The target was an LTD domain-containing protein from Bacteroidota.

Target sequence: MSLNLIRVKNGSTPNEEYVSLRAKSDLNLKGYAIVDRTFDDNEQVSNEFRHIYVFPSWDVKEGDYVRLYTGKSKGNKTLETETGTIFHVFFWQSDECVWNDNGNDRASLISYKFLKMVNVPAIEKK

Starting nanobody, numbered sequentially along the chain: ELQLVESGGGLVQAGGSLTVSCAASGSTSSIDPMGWSRQAPGKERELVAEIPVFGVASYADTVKGRFTISRDNAKNTLYLQMNSLKPEDTAMYYCAATLYDSTKNHQYDYWGQGTQVTVSG

Computed backbone of the complex, before any changes:
């Protein structure tokens, strides 16, 4: 896999929780998304996606980390640690946590291909 | 592997101040975040403060305005400055850390053995 899902760091506020990933090769993040899936009453992963984050077009290099915070920020950014490790940081822009605190959650990395788009017309004002 | 060693605990009178420290050794270049938790006898462990490499430190409501978490990256040392101490702050204080390259499924991957803080009066 060229983009590897590592873990979720959970927390009690949106700014304390994030999804961590790592690039296993040079790639662009376009075509990847993070979804939250929960377990149904039979302890099987639900077919419902409650939340989805779709990564924008963003170039990353092999070995770089990608971090998706739930909370808000002014914008996505690339940061470097003192030891030279690169992080690409993204924000769901949510006022509320996505990941529950009781362990009934699973983060999934998906890939997708855009196939078709149609315009949705406006409705007439009454 | 990361090791965490706390120090600086002790007995202090109510209204006083104390700084506890946590020295990190081993695989320290990957640490994010670090934090302080505490556990009083008969109570559940609670997160007191957390400091990420990127972003702003967070605090439990019970310590906001009195405690300050800080980190010296050159020394790989985490600090908790505790002011205006109350008897309710009496607890074992534990240093905790996560490595951003770890695959462990925990809020914190590593814990110290703790340092006792006792507030009298």
């Amino acid at each position: 896999m060229s983009l590897n899902l590592i873990r979720v760091k959970n927390g009690s506020t949106p700014n304390e929780e994030y999804v961590s990933l790592r690039a296993k090769s040079d790639l662009n993040l376009k075509g990847y998304a993070i979804v939250d899936r929960t377990f149904d009453d039979n302890e099987q992963v639900s077919n419902e996606f409650r939340h989805i984050y779709v990564f924008p077009s963003w170039d990353v290099k092999e070995g770089d980390y990608v971090r998706l915070y739930t909370g808000k920020s002014k914008g996505n950014k690339t940061l470097e640690t003192e030891t030279g490790t690169i992080f690409h940081v993204f924000f769901w822009q949510s006022d509320e946590c996505v990941w529950n605190d009781n362990g009934n959650d699973r983060a999934s990395l998906i890939s997708y291909k855009f196939l078709k788009m149609v315009n949705v017309p406006a409705i007439e004002k009454k | 592997e990361l090791q965490l060693v706390e120090s600086g605990g002790g007995l202090v009178q109510a209204g006083g101040s104390l700084t506890v420290s946590c020295a990190a050794s081993g695989s320290t270049s990957s640490i994010d975040p670090m934090g302080w938790s505490r556990q009083a006898p008969g109570k559940e462990r609670e997160l007191v403060a957390e400091i990420p490499v990127f972003g702003v430190a967070s605090y439990a409501d019970t310590v906001k305005g009195r405690f300050t978490i800080s980190r010296d990256n050159a020394k790989n040392t985490l600090y908790l400055q505790m002011n205006s101490l109350k008897p309710e702050d009496t607890a074992m204080y534990y240093c905790a850390a996560t490595l951003y390259d770890s695959t462990k499924n925990h809020q914190y991957d590593y814990w110290g053995q703790g340092t006792q803080v006792t507030v009298s009066g």

All structures and effects on binding described here were computed, not measured.

## Mutant 1: F54R

F54R, in CDR2, was predicted to weaken binding. The phenylalanine had rested against target residues L79, T81 and F87, and with arginine the complex could not be modelled reliably. This largely nonpolar patch probably offered little compensation for burying a charge. The starting nanobody remained the current lead.

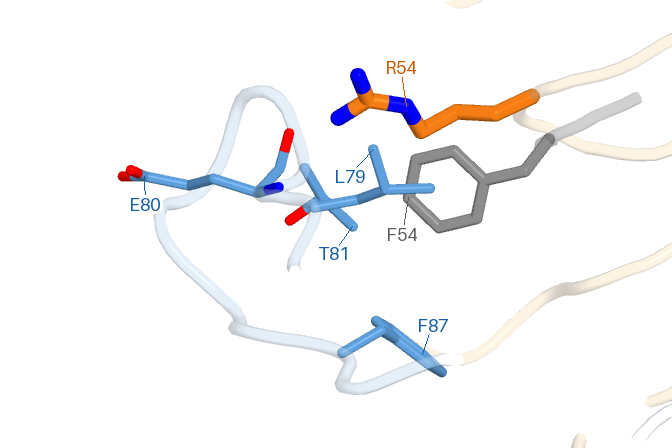
F54R overlaid on the starting pose, with the old side chain in gray, the new one in orange and target residues L79, E80, T81 and F87 in blue. Only one of the repeated predictions is pictured each time, with dashes for its possible hydrogen bonds; the text goes by what most predictions agree on, which may be fewer bonds.

## Mutant 2: Y100L

The CDR3 mutant Y100L was expected to be a stronger binder and became the current lead. Leucine kept the tyrosine's packing against target Y65 and F87 but gave up its contact and hydrogen bond with T85.

Elsewhere, binder V53 gained packing against target T81 and F87, and binder F54 against target R67. Binder S58 lost its hydrogen bond to target E16, while binder H106 and D109 lost polar links to target R7. The smaller side chain may have allowed a closer nonpolar fit that outweighed these losses.

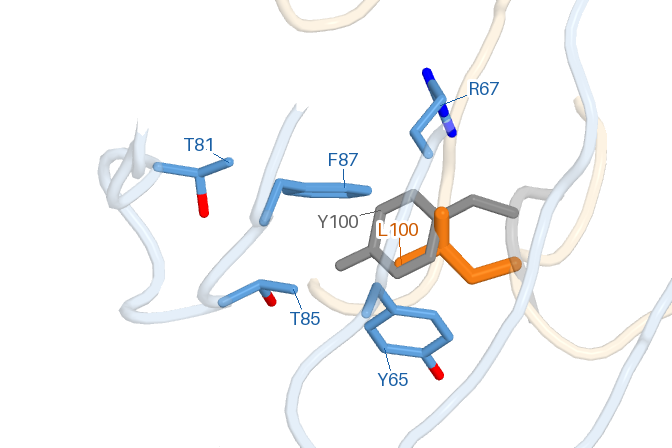
Y100L with target residues Y65, R67, T81, T85 and F87.

## Mutant 3: P33Y

In CDR1, P33Y was predicted to strengthen binding. Proline had only grazed target K9 and Y18, whereas tyrosine packed against K9, whose long hydrocarbon stem suits an aromatic ring. Binder D32 added a salt bridge to target R7 and a hydrogen bond to target Y18, and binder L99 gained a backbone hydrogen bond to R7. Binder V53 lost its packing on target T81 and F87.

The benefit may have come partly from repositioning the neighboring aspartate. The current lead now carried P33Y/Y100L.

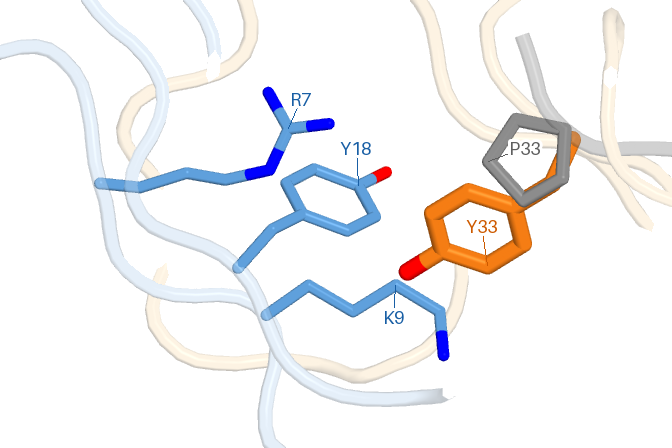
P33Y with target residues R7, K9 and Y18.

## Mutant 4: V53H

With V53H in CDR2, the nanobody was expected to be a weaker binder. Histidine packed against target T81, which valine had scarcely reached, and binder V56 met target N15. Binder F54 gained contact with target T81 and a backbone hydrogen bond to Y69, but lost its packing on target R67, Y69 and V89. That disturbance plausibly cost more than the new contacts returned, and valine was kept.

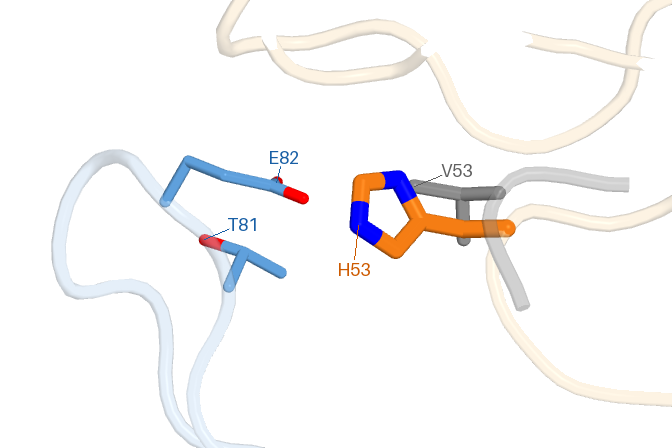
V53H beside target residues T81 and E82.

## Mutant 5: L99Q

L99Q, in CDR3, was predicted to weaken binding greatly and was dropped. Leucine had contacted target R7 through a backbone hydrogen bond, and the mutant had no dependable bound model. Glutamine has the same backbone, so that contact alone did not explain the loss. The nonpolar side chain may have supported the loop's shape.

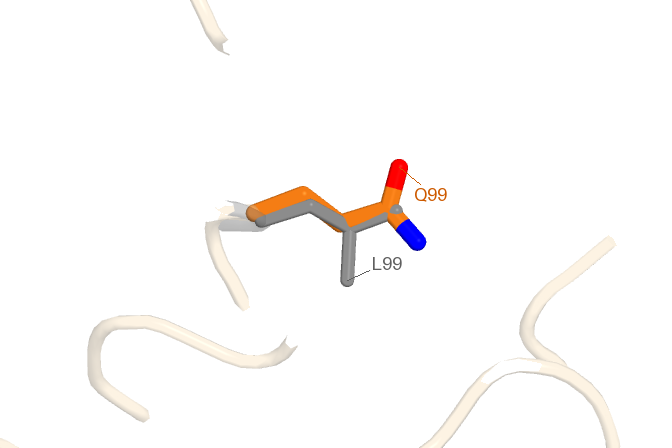
L99Q overlaid on the current lead's pose, with no target residue near enough to be drawn.

## Mutant 6: D101Q

The CDR3 mutation D101Q was expected to give a weaker binder. Aspartate had formed a salt bridge with target R22 while packing against and hydrogen bonding to target Y65. Glutamine preserved the Y65 interactions but merely rested against R22, which pointed to the negative charge as the useful feature. Aspartate stayed.

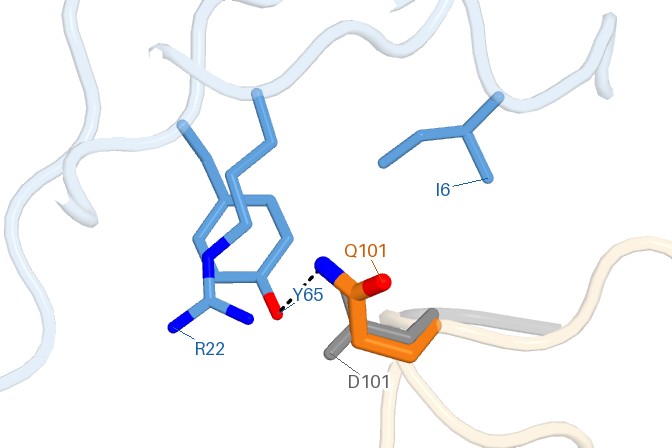
D101Q with target residues I6, R22 and Y65.

## Mutant 7: S102P

S102P, also in CDR3, was predicted to weaken binding sharply and was set aside. Serine had made a backbone hydrogen bond to target R7, while the mutant could not be placed with confidence. Proline lacks a backbone NH and restricts the chain's geometry, either of which could have disrupted this pairing.

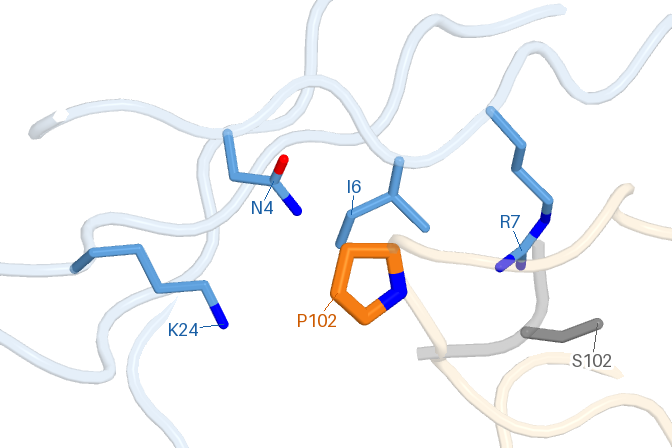
S102P overlaid on the current lead's pose, with target residues N4, I6, R7 and K24.

## Mutant 8: S102D

The S102D mutant was expected to be a weaker binder than the current lead. The backbone hydrogen bond to target R7 survived, leaving no obvious cause among the contacts. Placing an acid near that arginine produced no new salt bridge, and serine was retained.

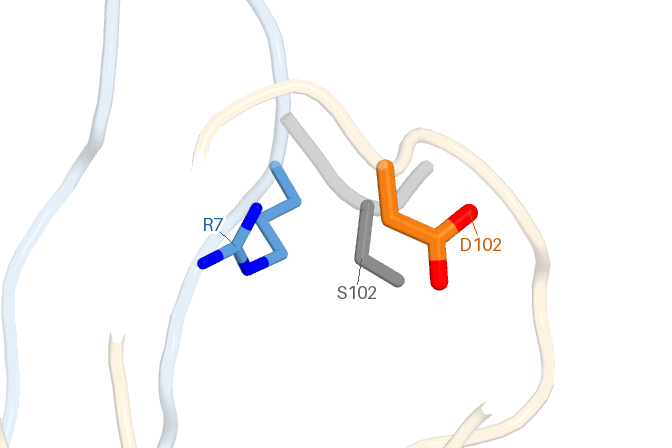
S102D beside target residue R7.

## Mutant 9: S102E

S102E was predicted to make a much weaker binder and was not kept. Where serine had bonded through the backbone to target R7, glutamate yielded no trustworthy arrangement of the complex. It carries the same charge as aspartate, so its extra length may have been harder to accommodate.

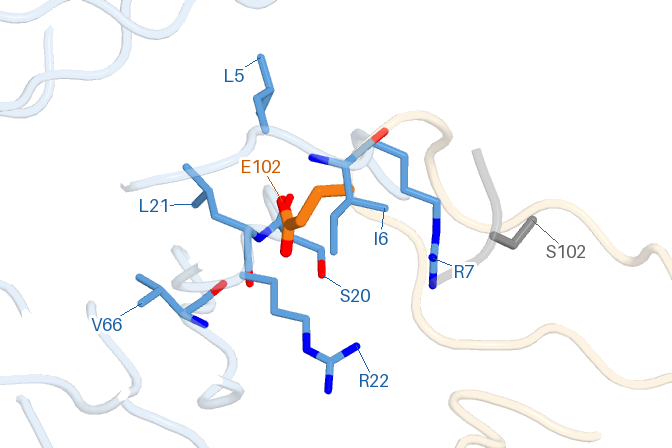
S102E overlaid on the current lead's pose, with target residues L5, I6, R7, S20, L21, R22 and V66.

## Mutant 10: S102N

For S102N, the prediction was weaker binding, and the current lead stood. The backbone hydrogen bond to target R7 persisted and binder V53 gained packing on target F87, so the contacts did not account for the decline. Because asparagine is neutral, charge alone could not explain this position's preferences. Serine's small size may have mattered.

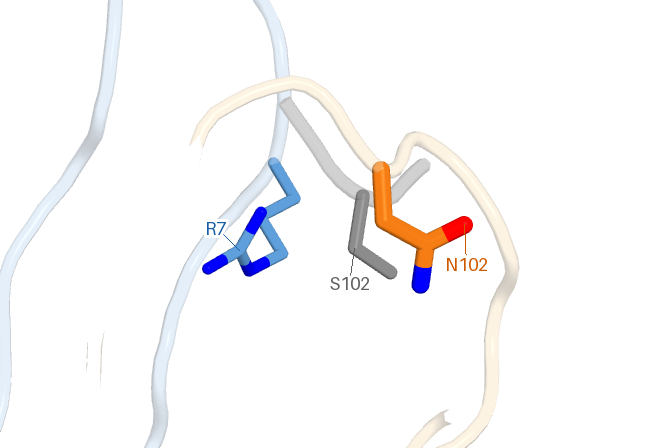
S102N beside target residue R7.

## Mutant 11: D101L

D101L was expected to weaken binding severely, and its binding mode was left unresolved. Leucine's side chain could reproduce neither aspartate's salt bridge to target R22 nor its hydrogen bond to target Y65. Since glutamine had kept that hydrogen bond and suffered less, both interactions probably contributed. The mutation was discarded.

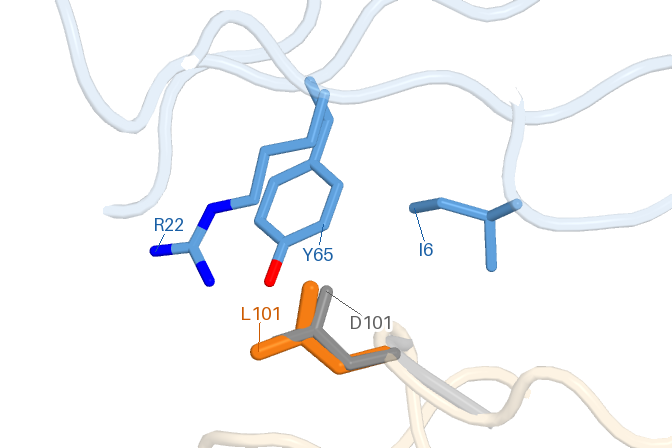
D101L overlaid on the current lead's pose, with target residues I6, R22 and Y65.

## Mutant 12: D32Y

The CDR1 mutant D32Y was expected to be a far weaker binder. Aspartate had formed salt bridges with target R7 and R67 and a hydrogen bond with Y18. No convincing complex emerged with tyrosine, probably because a bulky neutral ring could not replace a compact acid between arginines. The current lead kept D32.

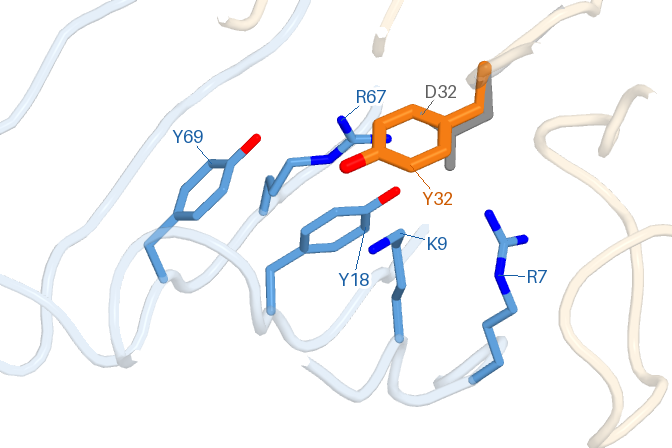
D32Y overlaid on the current lead's pose, with target residues R7, K9, Y18, R67 and Y69.

## Mutant 13: L99K

Back in CDR3, L99K was predicted to weaken binding greatly and was rejected. No reliable model showed what became of the backbone hydrogen bond to target R7. Repulsion from that arginine was possible, but neutral glutamine had also fared badly, making the loss of leucine's nonpolar bulk a simpler explanation.

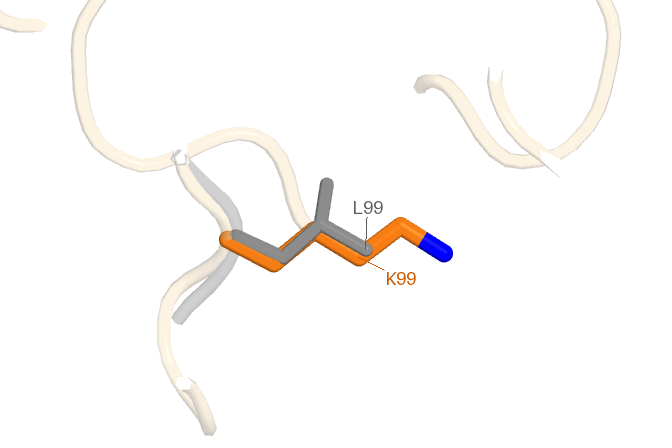
L99K overlaid on the current lead's pose, with no target residue close enough to appear.

## Mutant 14: L99N

With L99N, the nanobody was expected to be a much weaker binder, so leucine stayed. The mutant's placement was uncertain, and with it the backbone link to target R7. Polar replacements of differing length and charge had now behaved alike, consistent with leucine helping to hold CDR3 in shape.

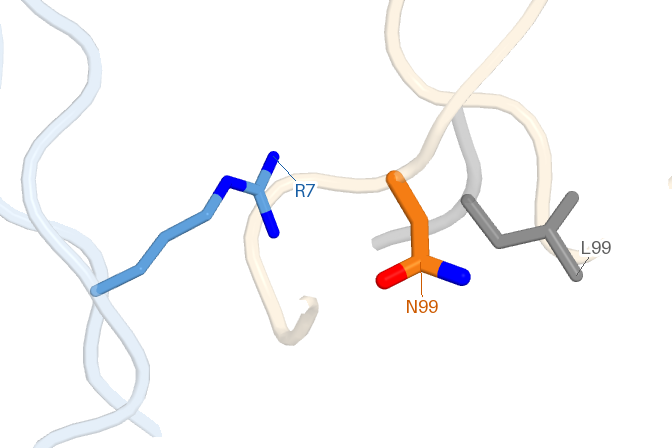
L99N overlaid on the current lead's pose, with target residue R7.

## Mutant 15: S29R

S29R, in CDR1, was predicted to leave binding about the same. Serine's packing against target T83 gave way to a hydrogen bond from arginine to that residue's backbone. Binder V53 also gained contact with target F87, and binder framework residue N73 hydrogen bonded to target E82. Such polar bonds compete with water and may have brought little net benefit. The mutation was not carried forward.

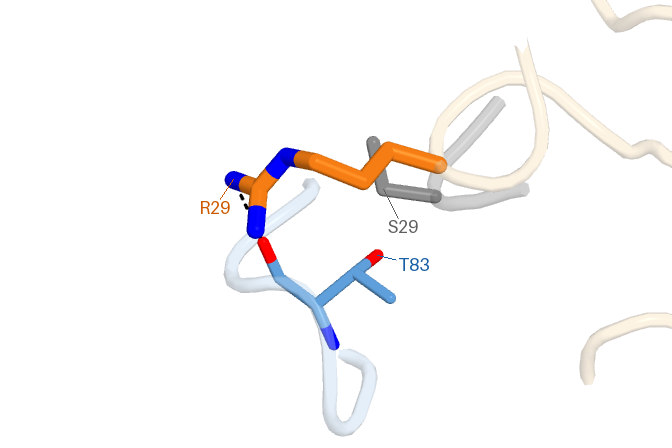
S29R beside target residue T83.

## Mutant 16: F54I

The CDR2 mutation F54I was predicted to strengthen binding and joined the current lead. Phenylalanine had lain against target R67, Y69, L79, F87 and V89, of which isoleucine retained R67, L79 and F87. Binder V53 gained packing on target F87, and binder N73 a hydrogen bond to target E82.

Those same gains had accompanied S29R without benefit, so they were unlikely to be the whole explanation. Isoleucine, unlike the arginine tried here earlier, kept the position nonpolar, and its compact, branched shape may have fitted better than the ring.

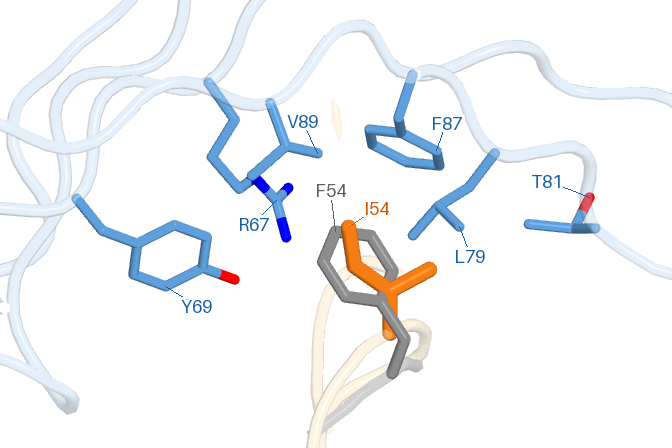
F54I with target residues R67, Y69, L79, T81, F87 and V89.

## What the predictions favored

The best design was P33Y/F54I/Y100L. It was expected to be a far stronger binder than the starting nanobody, with moderate confidence in its modelled interface.

Final sequence: ELQLVESGGGLVQAGGSLTVSCAASGSTSSIDYMGWSRQAPGKERELVAEIPVIGVASYADTVKGRFTISRDNAKNTLYLQMNSLKPEDTAMYYCAATLLDSTKNHQYDYWGQGTQVTVSG

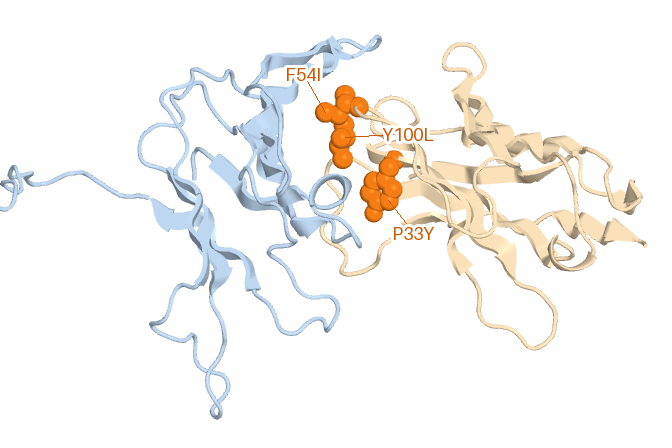
The final complex, with the target in pale blue, the binder in pale orange and the P33Y/F54I/Y100L side chains as orange spheres.

The predictions favored short acidic side chains facing the target's arginines: binder D32 against R7 and R67, and binder D101 against R22. At target K9 they preferred tyrosine to proline at binder position 33, alongside a salt bridge from binder E50 that was never varied. Around target F87, the branched nonpolar binder residues I54 and L100 did better than the aromatics they replaced. Binder L99, L100 and S102 made backbone hydrogen bonds to target R7, and leucine at 99 and serine at 102 outperformed every alternative tried.

The binder changes to avoid, on these predictions, were removing the acid at 32 or 101, placing arginine at 54 or histidine at 53, making 99 polar, and putting proline or a larger polar side chain at 102.